The surface that the binder covered on the WH1 domain of the proline-rich protein LAS17, from Saccharomyces cerevisiae, was a patch of strands and adjoining loops, rich in acidic and aromatic side chains. The binder was an antibody Fv. All structures, and the direction of every binding change, were predicted by computation and not confirmed by measurement.

Target sequence: LPKASNKIIDVTVARLYIAYPDKNEWQYTGLSGALALVDDLVGNTFFLKLVDINGHRGVIWDQELYVNFEYYQDRTFFHTFEMEECFAGLLFVDINEASHFLKRVQKRERYA

Starting design: VH: QVQLVQSGAEVKKPGASVKVSCKASGYTFTYRLMHWVRQAPGQGLEWMGRIDPLYGTAKYAPRLQDRVTMTRDTSTSTVYMELSSLRSEDTAVYYCARRSKGGFDYWGQGTTVTVSS VL: DVVMTQSPLSLPVTLGQPASISCKSSQSLLDIFGKNRLNWFQQRPGQSPRRLIYEASKRASGVPDRFSGSGSGTDFTLKISRVEAEDVGVYYCMQSRLLRPTFGQGTRLEIK

Co-folded model of the target and the binder:
């Protein structure tokens, strides 16, 4: 992540799940690592970025949080949202970090 | 046994609105997305949108986005589709359909909406 | 949008003969789990559509084995090995690779 063009608002650890083809069929994608909420200063938008912490692959998944992007707390340890192809879920290791991350996502414009 | 039972046929004038209901039974209502698909006379199937009954959130086809609203009532296991500013090209059979295994495994019987001056 | 193109649009068939309907998509329907997200529906005159095939080749419950689906990526085929009088109707393909599905234009099967 180029630091001059990106502001990291929050970081935690999470696993990425998808529900596909139906909303209630959760499957682990095999993608996990450092989950960052990022302010893209060049694009004037926000991203979720999953960064590999066990290897050198860098960002292994990302999702733009456009205006009016809907992000839900399904459980204290599990947050969900819709992507173009499927439903996505983030399974958090630490429920206090999950709660903090949720607040930062919901109020992300305040940290810009 | 899953059933989707829709409200009866409607005749409307241009500029009016129509609200079609679809009552679901035989499964947990909030566990599956409900889609709406319409078919003009002699034409193919057109996807209109879908609703997640758990959250009440909907996504619409861009072509209809300004005129369609989908809602639900979890206490009666019923979804609704309302189409406003009706035009003659909105004359169609309107179907609700339950999403399953990436497709639609159950369909309502259809509701004919006729828009005539 | 993923555009679905069917051919032929009209298919007259003699009873007992095979029928074949093509469906092509504007982008690959192969998902990350190796499944082709292509569906086939039958609509008999005056009736609601009925699911025939999901995942390109899997028959839905109660669908006779004379119906078969094949194909991968962007090219898909529905075959009826021996057409019966009850098979009269319109056949639609539909992609479900994305959460927003799209239909082909339909193929009208008639007995000549």
């Amino acid at each position: 992540l180029p630091k001059a063009s990106n502001k990291i608002i929050d970081v935690t650890v999470a696993r990425l799940y998808i529900a596909y083809p139906d909303k209630n069929e959760w499957q682990y994608t095999g993608l996990s690592g450092a989950l960052a909420l990022v302010d893209d200063l060049v694009g004037n938008t926000f991203f979720l970025k999953l960064v590999d912490i066990n290897g050198h692959r860098g960002v292994i998944w990302d999702q733009e949080l456009y205006v009016n992007f809907e992000y839900y707390q399904d459980r204290t340890f599990f947050h969900t949202f819709e992507m173009e192809e499927c439903f996505a879920g983030l399974l958090f290791v630490d429920i206090n970090e999950a709660s903090h991350f949720l607040k930062r996502v919901q109020k992300r414009e305040r940290y810009a | 046994q899953v059933q989707l039972v829709q409200s009866g046929a409607e005749v409307k004038k241009p500029g009016a609105s129509v609200k079609v209901s679809c009552k679901a039974s035989g499964y947990t209502f909030t566990y599956r997305l409900m889609h709406w698909v319409r078919q003009a006379p002699g034409q193919g199937l057109e996807w209109m949108g879908r609703i997640d009954p758990l959250y009440g959130t909907a996504k619409y086809a861009p072509r209809l986005q300004d005129r369609v609203t989908m809602t639900r009532d979890t206490s009666t296991s019923t979804v609704y589709m309302e189409l406003s500013s009706l035009r003659s090209e909105d004359t169609a059979v309107y179907y609700c359909a339950r999403r399953s295994k990436g497709g639609f495994d159950y369909w309502g019987q259809g509701t004919t909406v006729t828009v005539s001056s | 949008d993923v555009v679905m193109t069917q051919s032929p649009l009209s298919l007259p068939v003699t009873l007992g003969q095979p029928a074949s309907i093509s469906c092509k998509s504007s982008q690959s329907l192969l998902d990350i789990f190796g499944k082709n997200r292509l569906n086939w529906f039958q609509q008999r005159p005056g009736q609601s559509p009925r699911r025939l095939i999901y995942e390109a080749s899997k028959r839905a419950s109660g669908v006779p084995d004379r119906f078969s689906g094949s194909g991968s990526g962007t090219d898909f085929t529905l075959k009826i090995s021996r057409v019966e009088a009850e098979d009269v109707g319109v056949y639609y393909c539909m992609q479900s690779r994305l959460l927003r599905p799209t239909f082909g234009q339909g193929t009208r099967l008639e007995i000549k």

Binder residues are marked VH or VL, and unmarked residues belong to the target. Numbering is sequential along each chain. At the start, VH R32 and VH R99 formed salt bridges with D22, VH D52 with K23, VH R50 with E82, and VL R97 with E85. Each mutant was made from, and compared with, the working design, meaning the best so far.

In silico, the combination of VH R99->D, VL D31->S, VL F33->S and VL R97->F lowered affinity. It removed the arginines paired with D22 and E85, and shrank two side chains that had rested against Y20. The mutant could not be placed reliably on the target, so the lost pairing and packing were only a plausible, collective explanation.

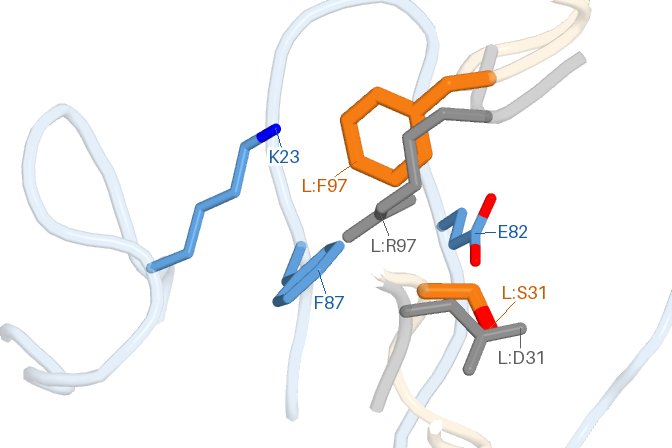
VL R97->F and VL D31->S are shown with K23, E82 and F87, the old binder overlaid on the new pose, with old side chains gray, new ones orange and target residues blue. Dashes in these pictures mark polar contacts in a single prediction; only those that persist from model to model count as bonds in the text.

VH S100->K left the modelled complex about as stable as before and was not kept. Serine and lysine both only grazed D22, so the added charge found no salt bridge. The bridge between VL R97 and E85 disappeared at no evident cost.

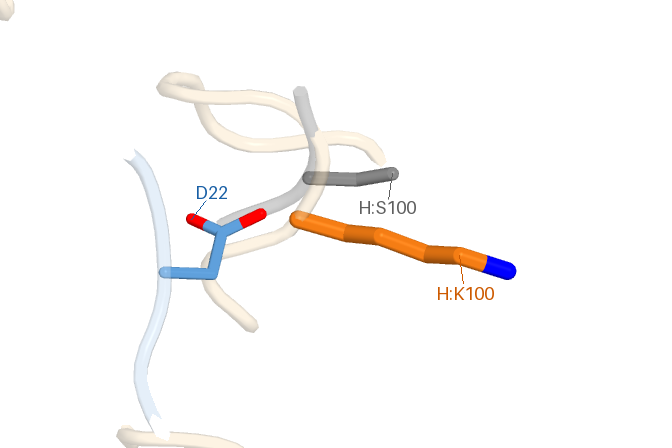
VH S100->K is shown beside D22.

Under VH Y31->D, VH R32->Y, VH S100->E and VL L98->D, predicted binding was far worse. VH R32 had paired with D22, and VL L98 had lain against E84 and E85. No dependable structure emerged, but adding three carboxylates and removing an arginine may have caused repulsion from this acidic surface.

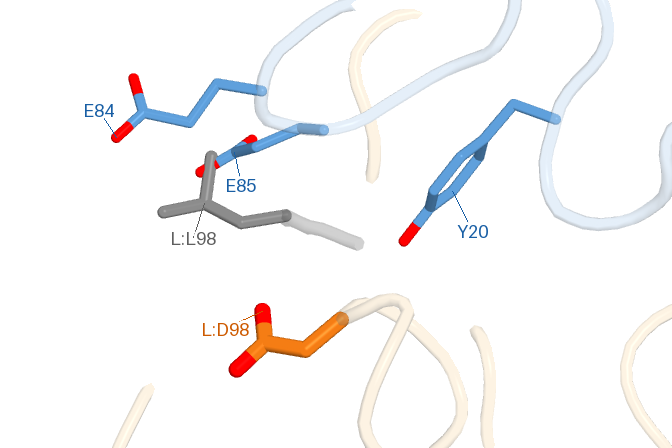
VL L98->D is shown with Y20, E84 and E85.

The model indicated that VL I32->Q weakened the interface. Either side chain made only marginal contact with I18, while VL L98 lost its packing against E84. These small differences did not clearly explain the result.

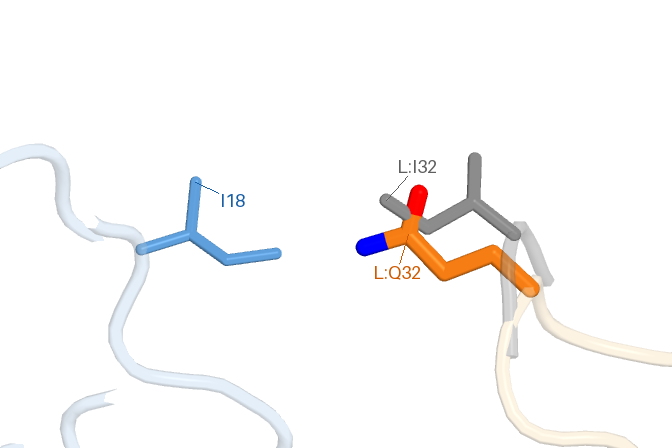
VL I32->Q is shown beside I18.

With VH R32->Y and VL R97->L, binding was expected to be severely compromised. The arginines had bridged to D22 and E85, respectively, and VL R97 had also made a backbone hydrogen bond to Y20. Losing both charges together may have been too costly in this background, although the mutant gave no trustworthy pose in which to check.

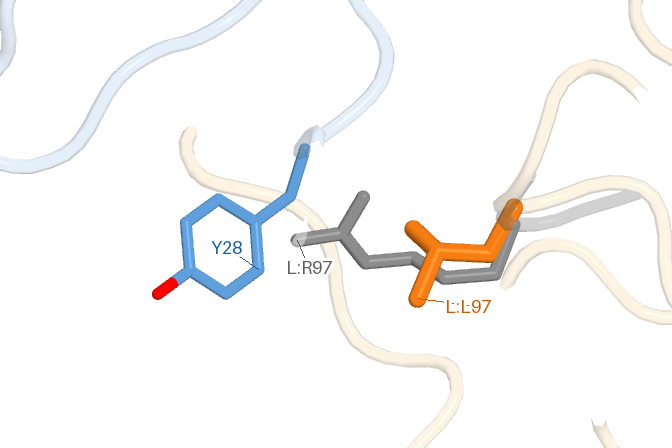
VL R97->L is shown with Y28, the old binder overlaid on the new pose.

The set of VH R32->K, VH L33->F, VH T57->Y and VL R37->I hurt predicted binding. The lysine did not preserve the bridge to D22, whereas VH F33 and VL I37 kept their predecessors' partners and VH Y57 reached E70 as well as Y72. VH Y55 gained hydrogen bonds to the backbone of Q73 and D74, and VH K59 paired with E82, but VL L98 and VL L99 lost contacts along E84 and E85. The losses apparently outweighed the gains, and the starting sequence remained the working design.

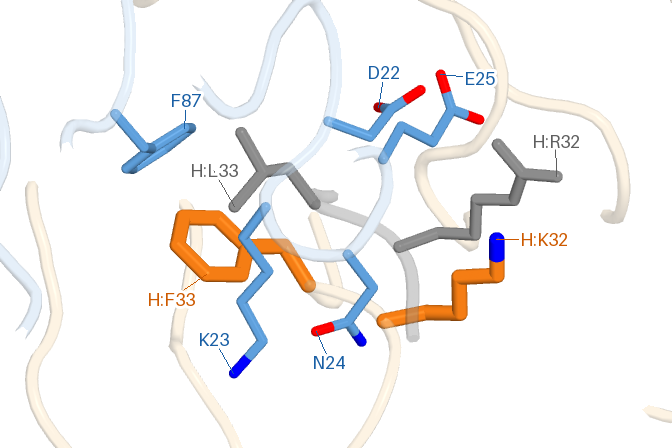
VH L33->F and VH R32->K are shown with D22, K23, N24, E25 and F87.

In silico, VH L54->K with VH R99->L raised affinity, and this mutant became the working design. VH L54 had merely brushed K23, but the lysine formed a salt bridge with D74. VH L99 packed against P21, replacing the arginine's hydrogen bond to that backbone and its bridge to D22. VH R32 also let go of D22, and VL traded contacts at E84 for packing against I18 and Y20. A new charge pair and a nonpolar neighbor for proline were both reasonable sources of the gain, but neither was tested alone.

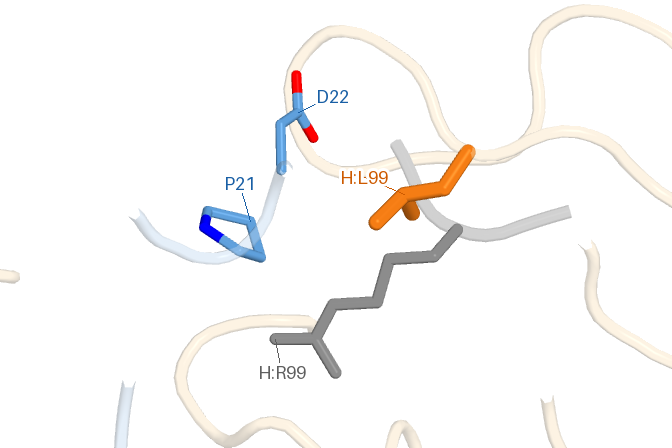
VH R99->L is shown with P21 and D22.

VH Y31->D destabilized the modelled complex and was set aside. The backbone hydrogen bond from this position to N24 was lost, as was that from VH G102 to D22, although VH R32 regained its bridge to D22. Since backbone bonds were affected, a shift in how the loops sat may have been responsible.

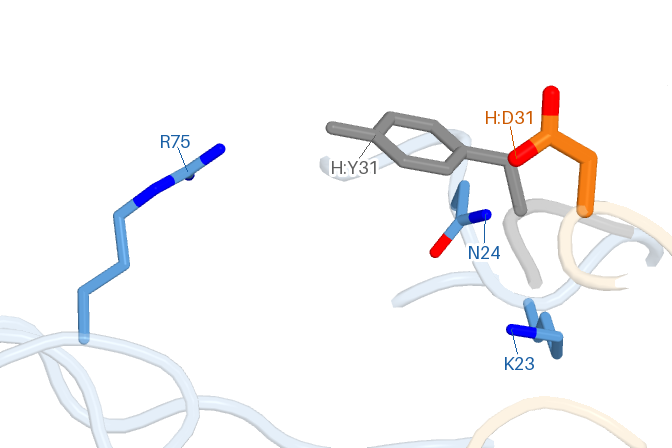
VH Y31->D is shown with K23, N24 and R75.

Under VH Y31->D, VH R32->Y, VH S100->K and VL I32->Q, predicted binding was better, and all four were carried forward. VH D31 retained the backbone bond to N24, VL Q32 still packed against I18, and VH K100 stayed at the fringe of D22. VH Y32 only skimmed K23, giving up a bridge that the arginine had by then formed with E25. The contacts did not explain the gain. Each mutation had appeared in a neutral or poorer mutant, which suggested that its effect depended on the surrounding sequence.

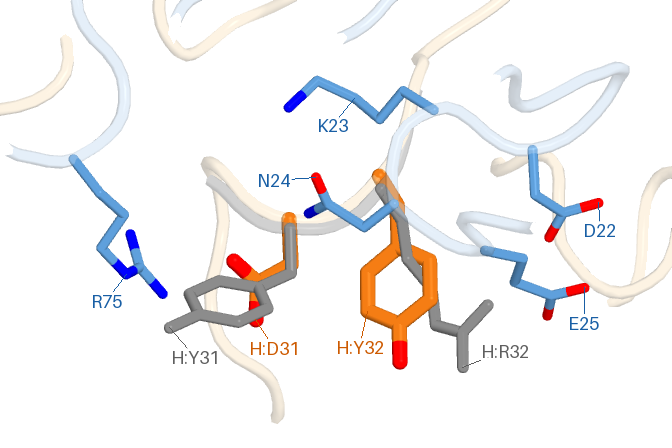
VH Y31->D and VH R32->Y are shown with D22, K23, N24, E25 and R75.

According to the model, VH D52->L with VL Q32->W greatly weakened the interface. The aspartate had both packed against K23 and paired with its charge, a pairing that leucine cannot supply. Tryptophan may also have been too bulky beside I18. Without a reliable pose or separate mutants, the two explanations could not be distinguished.

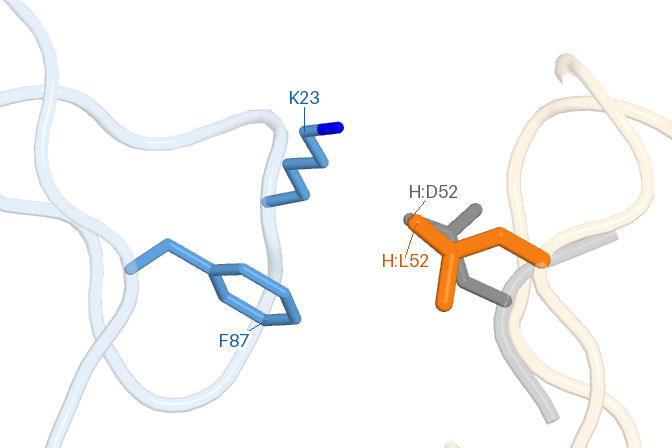
VH D52->L is shown with K23 and F87.

With VH A58->T, binding was expected to improve, and the mutation joined the working design. Neither alanine nor threonine made steady contact with the target. However, neighboring VH T57 gained a hydrogen bond to E82 as VH K59 lost its bridge to that residue. The benefit was therefore probably indirect, through an adjustment of CDR-H2.

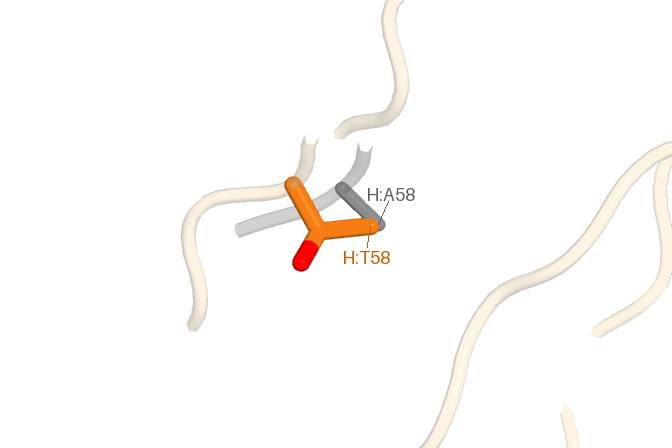
VH A58->T is shown with no target residue near enough to draw.

The VL L99->W change was roughly neutral for predicted binding and was not retained. Packing against E85 gave way to backbone hydrogen bonds with Y20 and E85. VL Q32 and VL L98 gained contacts with I18 and Y20, respectively, while VL R97 stopped packing against Y20. The exchanges seemed to balance.

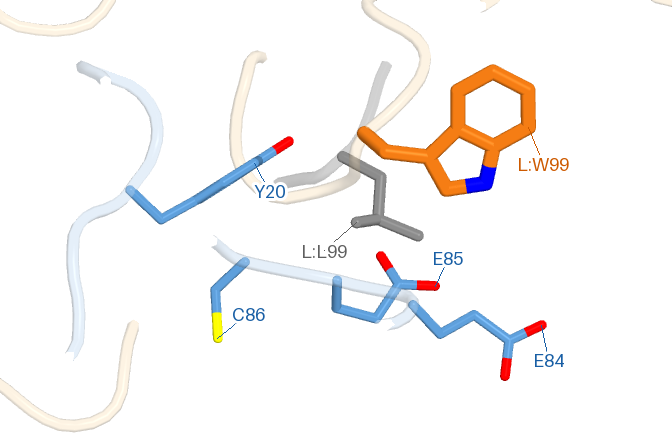
VL L99->W is shown with Y20, E84, E85 and C86.

In silico, VH K100->E did not appreciably alter affinity, so lysine stayed. Both residues hardly reached D22. Among other shifts, VH K101 gained a bridge to E25, while VH K54 came near the like charge of R75 and VL lost some packing. The similar results for serine, lysine and glutamate as single exchanges suggested a permissive position.

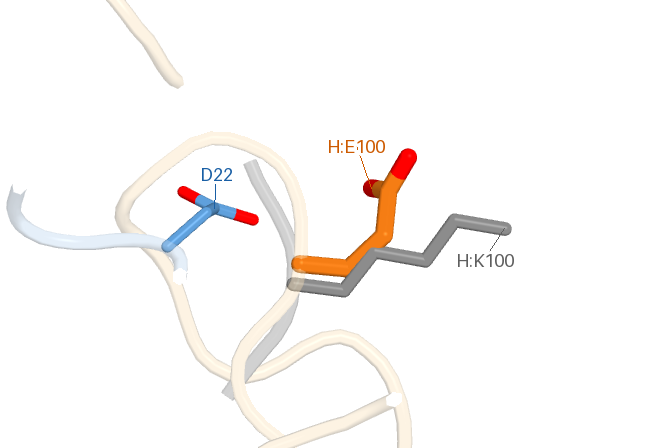
VH K100->E is shown beside D22.

Together, VH L33->M, VH K54->E, VH T57->N and VL S96->F destabilized the modelled complex and were dropped. Methionine preserved the packing against K23 and F87, and VL F96 touched Y20 as well as P21. VH E54 paired with K23 but put a negative charge beside D74, the lysine's former partner, while VH N57 lacked the hydrogen bond to E82. These last two mutations were the likeliest causes, though neither was isolated, and new bridges from VH K59 and VH K101 did not compensate.

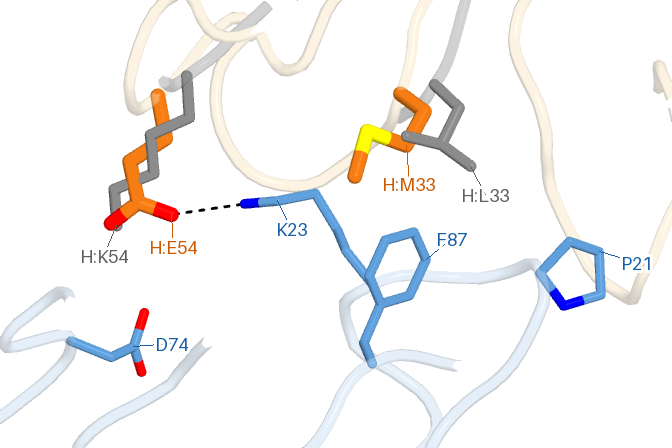
VH L33->M and VH K54->E are shown with P21, K23, D74 and F87.

Under VL R97->A, predicted binding was essentially unaffected, and arginine was kept. Alanine gave up the hydrogen bond and packing with Y20, but VL L99 exchanged its contact with E85 for a backbone bond to Y20, and VL Q32 settled against I18. These neighbors may have made up the difference.

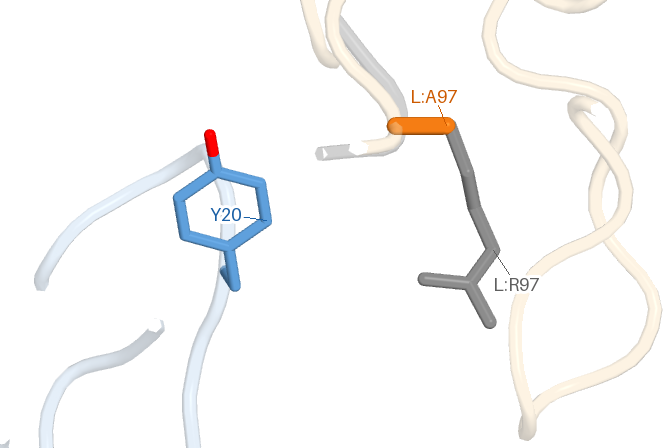
VL R97->A is shown beside Y20.

The best design overall carried VH Y31->D, VH R32->Y, VH L54->K, VH A58->T, VH R99->L, VH S100->K and VL I32->Q. Its predicted binding was far better than that of the start, and its interface was modelled with moderate confidence.

Final design: VH: QVQLVQSGAEVKKPGASVKVSCKASGYTFTDYLMHWVRQAPGQGLEWMGRIDPKYGTTKYAPRLQDRVTMTRDTSTSTVYMELSSLRSEDTAVYYCARLKKGGFDYWGQGTTVTVSS VL: DVVMTQSPLSLPVTLGQPASISCKSSQSLLDQFGKNRLNWFQQRPGQSPRRLIYEASKRASGVPDRFSGSGSGTDFTLKISRVEAEDVGVYYCMQSRLLRPTFGQGTRLEIK

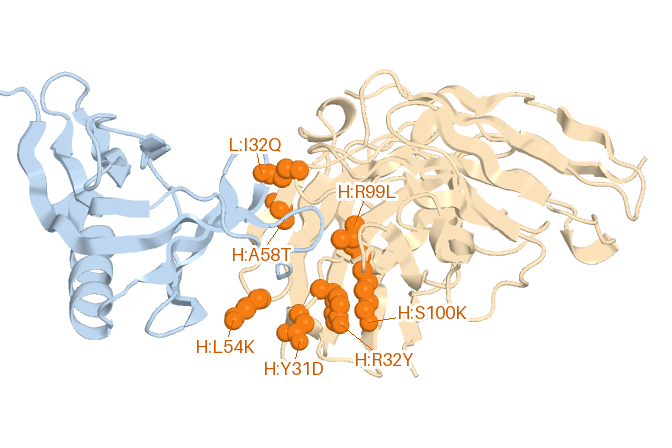
The whole final complex is shown with the target pale blue, the binder pale orange and the side chains that differ from the start as orange spheres.

Taken together, the predictions favored charges matched to individual partners in CDR-H2: VH R50 with E82, VH D52 with K23 and VH K54 with D74. Beside them, VH Y55 and VH T57 covered Y72, and the latter hydrogen-bonded to E82 when followed by VH T58. Nonpolar side chains suited the remaining packing sites, with VH L33 against K23 and F87, VH L99 against P21, and VL F33 against I18. Backbone hydrogen bonds from VH T30, VH D31, VH K101 and VH G102 held the target loop from D22 to N24. VH position 100 and VL positions 97 and 99 tolerated the single substitutions tried.

The predictions disfavored mutants that removed the acid facing K23, placed an acid beside D74, or added several acids at once, although each warning came from combined mutations. VH positions 31 and 32 and VL position 32 had no context-free preference, and their final residues were favored as part of a set.